# Mutating a minibinder against a Geomicrobium AraC-family transcriptional regulator

Target, possibly one domain of the full regulator: MVLEQRVSDEQWQAISESDQTYDTIFYYGVTSTKIFCRSCHSRTPKRENIRIFTCTTTAEKDGYRPCKRCKPDLSERPESALINKVTQHLDFHYMNSITLEQLGEHFHVSPYHLQRTFQKRVGLSPNEYITKRRLDEACKLLTRTDRPVNSIAKTVGMPNAAHFITRFRDYYGLTPKQYREKQR

Starting 69-residue minibinder: QPIFKTYRLPDGTKVKIFKSKSKNPKFSKKFFNNFLFRYKGFLFEVEAKRPLIKFEIIRLAKEIIKLFQ

Structure prediction before any mutation:
């Protein structure tokens, strides 16, 4: 007879919050469906219906099948792989005009799914991420050069200097000029 | 400085992210300047010159660890 281990408060909180830091640390199986998921896959199960596994082979031997959405039997989550590819694309193309529809076409996903998944994984929308990436590059140019603010704004893909300054202040809490002065 | 949240990397390393000093709700829970973690007995304290999101902090911590392997 195998005694069922109780789900700890820490494990339960990780599941409830979809905490990605517990990915591969443990898995949970839903006893009613016999499906096991990654610890960070939010399926909103009832706590009393959960069994914890430390490895996927134990879950499979106990008659649980892997969730088709989070694919806990694979080394990388499908959503993480997608978002890693999307962020890499944005990191190389941030200075160009990029729409959510263009991203959806490029990565073969609906714009809605991409935005939801990206925001969940990254914590920003794709547009907010592009803006932050442009501003991060501007920080490098502000520190490394004496170039005028409007020249830096054009280089990073934000040619309207007034909008650039507003966005920089919104994201960084100070103007580009103030940022440059603080770095010296 | 109070901790906002602690995150665990796949290898079990705990990354502690400190609360933003900003009172602006747009910044206080999304953008951070300070984090730390311990790896192989060393303490790594990072203060970024620009605000970072959790995603960037975790990626940076993984990159630092890779350099020390």
């Amino acid at each position: 007879m195998v005694l069922e281990q109780r789900v700890s408060d820490e494990q339960w909180q990780a599941i409830s919050e979809s905490d990605q830091t517990y990915d591969t640390i443990f898995y949970y199986g839903v006893t009613s469906t016999k499906i096991f998921c990654r610890s960070c896959h939010s399926r909103t199960p009832k706590r009393e219906n959960i069994r914890i596994f430390t490895c996927t082979t134990t879950a499979e031997k106990d008659g649980y099948r892997p969730c088709k959405r989070c694919k806990p039997d694979l080394s990388e989550r499908p959503e993480s792989a997608l978002i890693n590819k999307v962020t890499q694309h944005l990191d190389f193309h941030y200075m160009n005009s990029i729409t959510l529809e263009q991203l959806g076409e490029h990565f073969h996903v609906s714009p809605y799914h991409l935005q939801r998944t990206f925001q969940k994984r990254v914590g920003l929308s794709p547009n907010e991420y592009i803006t932050k990436r442009r501003l991060d590059e501007a920080c490098k140019l502000l520190t490394r050069t004496d170039r005028p603010v409007n020249s830096i704004a054009k280089t990073v893909g934000m040619p309207n200097a007034a909008h650039f300054i507003t966005r920089f202040r919104d994201y960084y809490g100070l103007t580009p000029k103030q940022y440059r002065e603080k770095q010296r | 400085q109070p901790i906002f949240k602690t995150y665990r990397l796949p290898d079990g390393t705990k990354v502690k992210i400190f609360k933003s000093k900003s009172k602006n709700p747009k910044f206080s829970k999304k953008f951070f300047n300070n984090f730390l973690f311990r790896y192989k007995g060393f303490l790594f304290e990072v203060e970024a010159k620009r605000p970072l999101i959790k995603f960037e902090i975790i990626r940076l911590a993984k990159e630092i660890i890779k350099l020390f392997q």

The site is mostly helical. The target offers nonpolar surface at V122, L124, Y171 and Y172, mixed with charges such as D91, K132, D136 and D170. The starting binder meets this surface with its loops and first helix, while its first strand lies against target E10, T21 and Y22.

All structures and outcomes here are computed predictions, not experimental measurements.

## R50A

The R50A mutant is predicted to bind on par with the starting design. Binder R50, in a loop, forms a salt bridge with target D136 but also sits near the positive target K132. Alanine still touches D136, and binder F55 gains contact with target R121. Losing an attraction and a repulsion together may even out. The starting design remains the current lead.

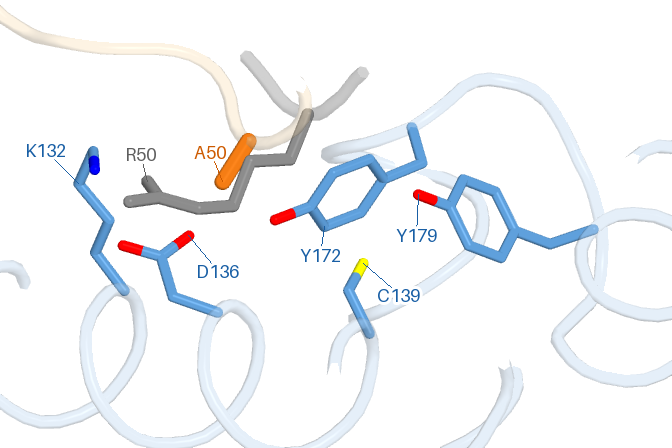
R50A, with the old side chain in gray, the new one in orange and target residues, including K132 and D136, in blue. The close-ups each come from a single predicted structure, whose polar contacts are dashed; only those that persist from model to model count as bonds in the text.

## F27W

As a result of F27W, predicted affinity rises. Phenylalanine in this binder loop rests against target D170 and Y171. Tryptophan keeps Y171, reaches target E128 and hydrogen-bonds to the D170 backbone, so its larger ring and NH donor probably both help. Binder N24 also gains a hydrogen bond to D170, while binder Y7 and I58 pick up target D19 and T21, respectively. F27W is carried forward.

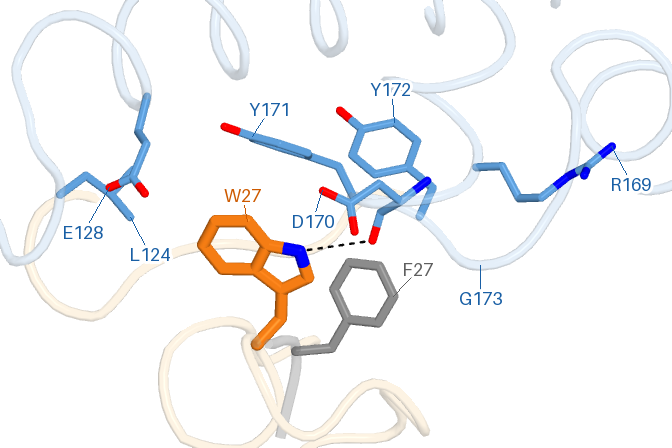
F27W beside target E128, D170 and Y171.

## R8Y

Carrying R8Y, the binder is essentially unchanged in modelled binding. On the first strand, arginine pairs with target E10, touches target Y22 and makes a backbone hydrogen bond to target T21. Tyrosine trades these for contact with target I25, and the new Y7 and I58 contacts disappear. The salt bridge seems replaceable, but the current lead keeps R8.

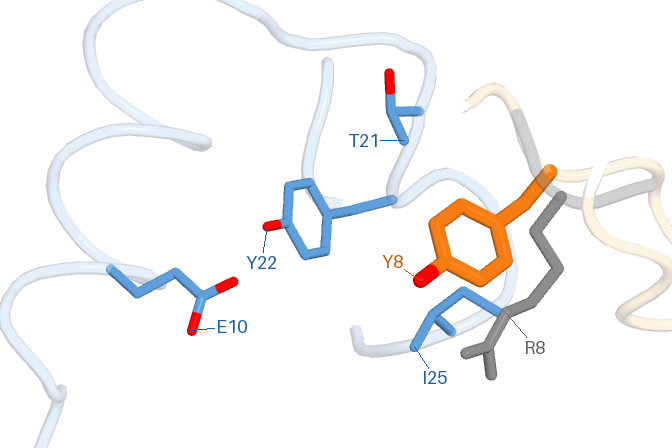
R8Y with target E10, T21, Y22 and I25.

## Y7D

For the Y7D mutant, computed binding is level with the current lead's. This strand tyrosine lies against target D19 and T21, whereas aspartate only grazes T21. Nearby, binder P10 gains a backbone hydrogen bond to target T24, and binder K5 loses its salt bridge to target E17. The ring appears dispensable, though the mutation is not kept.

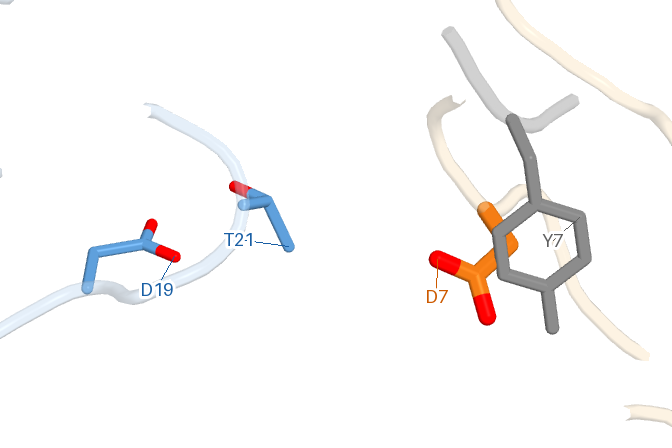
Y7D near target D19 and T21.

## P10E

With P10E, predicted affinity is neither gained nor lost. The loop proline only skims target T21, T24 and I25, and glutamate finds no lasting partner. Binder R8 lets go of target E10 and Y22, again suggesting that those contacts matter little. The current lead stands.

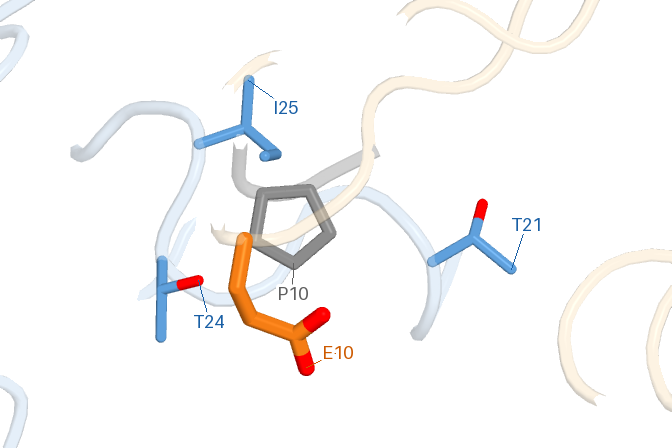
P10E alongside target T21, T24 and I25.

## L52E

Carrying L52E, the binder is severely impaired in predicted binding. The loop leucine hardly contacts target K132, yet the mutant cannot be placed reliably on the target. So slight a contact does not explain the loss. Perhaps leucine supports the loop's shape in a way that a charged residue cannot. L52 stays.

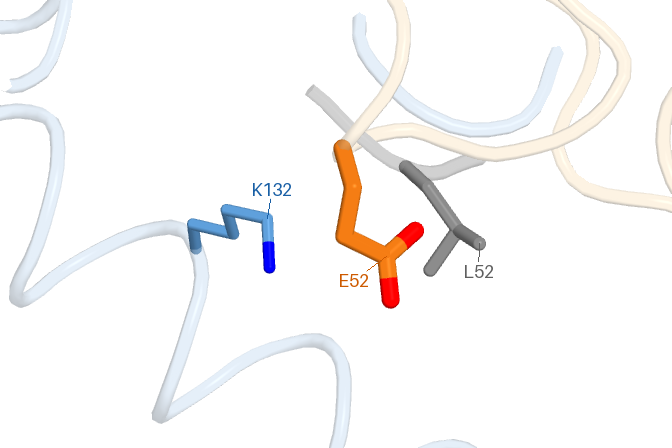
L52E next to target K132.

## I53W

The I53W mutant is expected to bind far more weakly than the current lead. Isoleucine, in the same loop, nestles against target L124 and K132, while tryptophan leaves no dependable binding arrangement. The likely reading is that this spot fits a compact hydrophobic side chain but lacks room for an indole. I53 stays.

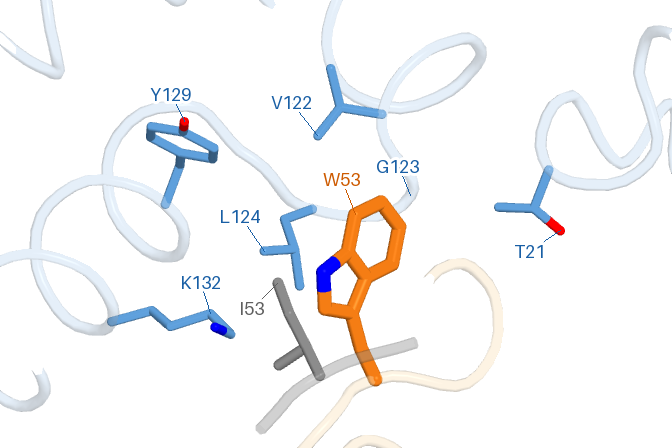
I53W among target V122, L124, Y129 and K132.

## F31W

As a result of F31W, modelled affinity falls. The loop phenylalanine contacts target K132 and Y171, but tryptophan retains only Y171. Binder N24 also loses its hydrogen bond to target D170, and binder W27 comes away from target E128. The extra bulk may be displacing its neighbors, and the mutation is dropped.

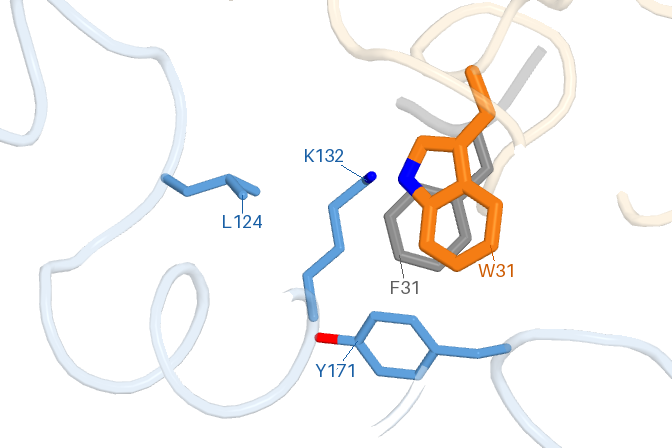
F31W with target L124, K132 and Y171.

## R8H

With R8H, the binder is predicted to bind much as the current lead does. Histidine gives up arginine's bonds to target E10 and T21 and sits against target Y22 and I25. As with tyrosine, packing may compensate, or this strand position may simply contribute little. R8 is retained.

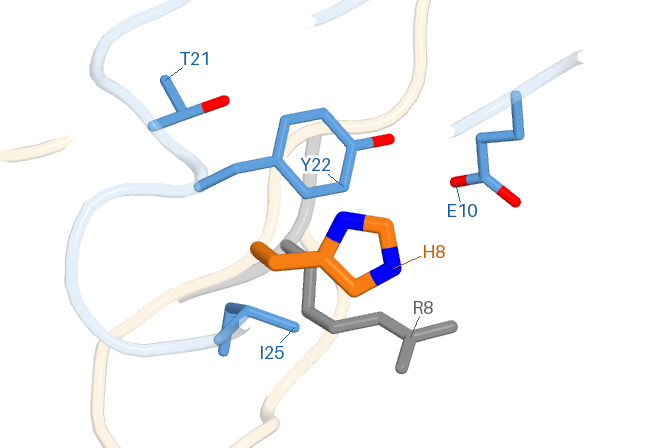
R8H facing target E10, T21, Y22 and I25.

## K49Y

The K49Y mutant matches the current lead in computed binding. Both side chains merely brush target Y179 and Q183 from this loop, so the ring finds little to grip. Binder K5, Y7 and R8 each lose a contact without evident cost. The mutation is not adopted.

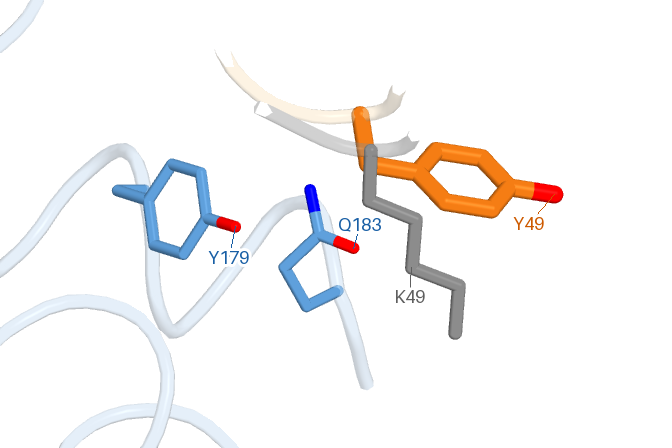
K49Y near target Y179 and Q183.

## W27Y

As a result of W27Y, much predicted affinity is lost. Tyrosine lies against target D170 and Y171 but lacks tryptophan's contact with target E128 and its hydrogen bond to the D170 backbone. Several strand contacts also go, while binder P10 gains one with target T24.

A hydroxyl apparently cannot stand in for the indole NH. Still, tyrosine touches the same residues as the original phenylalanine, so the contacts only partly explain so large a drop. W27 stays.

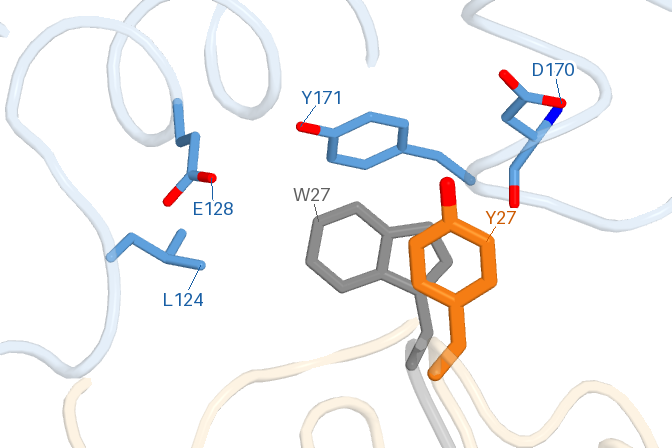
W27Y beside target E128, D170 and Y171.

## K5M

Carrying K5M, the binder shows no real change in expected binding. The strand lysine's salt bridge to target E17 gives way to a glancing contact with target T21, and binder Y7 and I58 lose some packing. Surface salt bridges often add little because water competes for both charges, which may apply here. The current lead keeps K5.

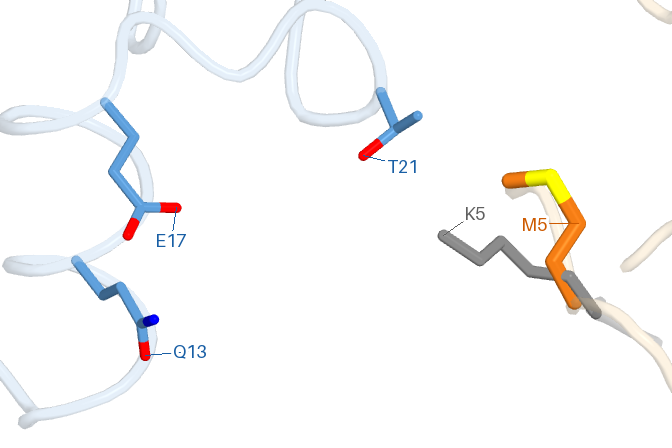
K5M with target Q13, E17 and T21.

## R50Y

The R50Y mutant is predicted to bind more strongly than the current lead. Tyrosine gives up the salt bridge to target D136, removes the like charge near target K132, and spreads across target D136, C139 and K140. Binder K49 gains a backbone hydrogen bond to target Y179, and binder E56 a salt bridge to target R133.

Alanine removes the same charge from the starting design without benefit, so the added packing is the likelier cause. R50Y joins F27W in the current lead.

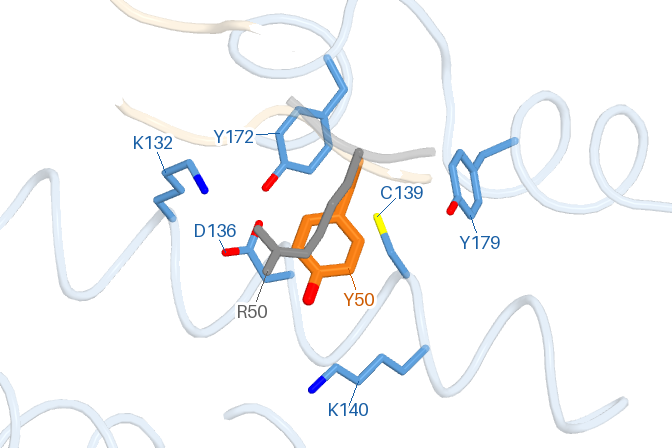
R50Y among target K132, D136, C139 and K140.

## Y50F

With Y50F, computed affinity holds steady. Phenylalanine covers target D136, C139 and K140 just as tyrosine does, although binder K5 loses its salt bridge. Since only the hydroxyl is removed, the ring seems to do the work. Y50 is retained.

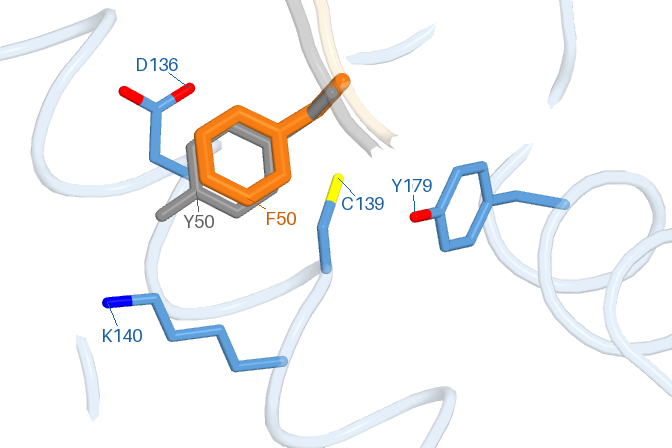
Y50F against target D136, C139 and K140.

## E56D

Carrying E56D, the binder improves on the current lead in predicted binding. In the first helix, glutamate pairs with target K132 and R133. The shorter aspartate pairs only with R133 and remains near the negative target D136. Binder F31 gains contact with target Y172, while binder K5 loses target E17.

The shorter side chain may let nearby residues seat better, but the contacts do not settle the cause. E56D is carried forward.

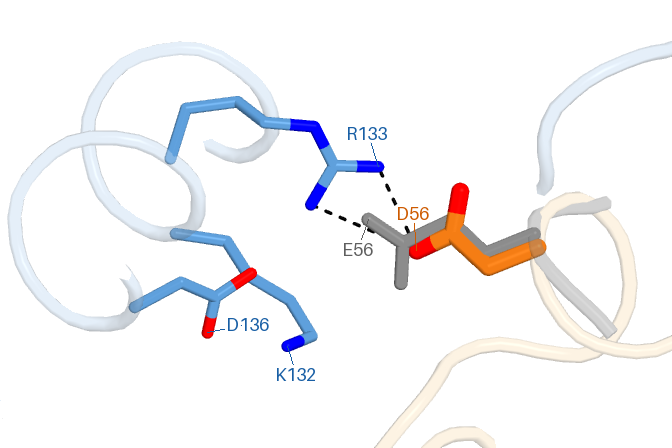
E56D with target K132, R133 and D136.

## The final design

The best design combines F27W, R50Y and E56D. It is predicted to bind far better than the start, with a confidently modelled interface.

Final sequence: QPIFKTYRLPDGTKVKIFKSKSKNPKWSKKFFNNFLFRYKGFLFEVEAKYPLIKFDIIRLAKEIIKLFQ

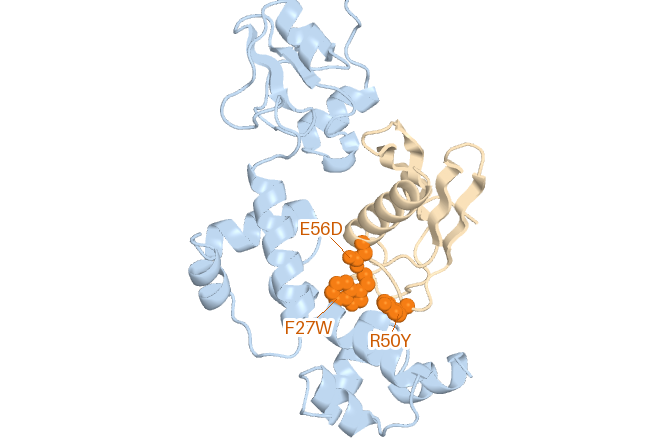
The whole final complex, with the target in pale blue, the binder in pale orange and side chains that differ from the start as orange spheres.

## What this target wants from a binder

The predictions favor well-fitted aromatic and hydrophobic side chains in the binder's loops. That means tryptophan at 27 against target E128, D170 and Y171, and tyrosine or phenylalanine at 50 across target D136, C139 and K140. They also favor keeping binder F31, L52 and I53 around target K132.

In the binder's helix, aspartate is preferred to glutamate at 56, facing target R133. Binder P51, F55 and R59 contact the target in both the starting and final designs, though no mutant tests them. Binder positions 5, 7, 8, 10 and 49 tolerate the substitutions tried but gain nothing from them.

The predictions argue against tyrosine at binder position 27, glutamate at 52 and tryptophan at 31 or 53. A bigger ring appears to pay only where the target has both room and surface for it.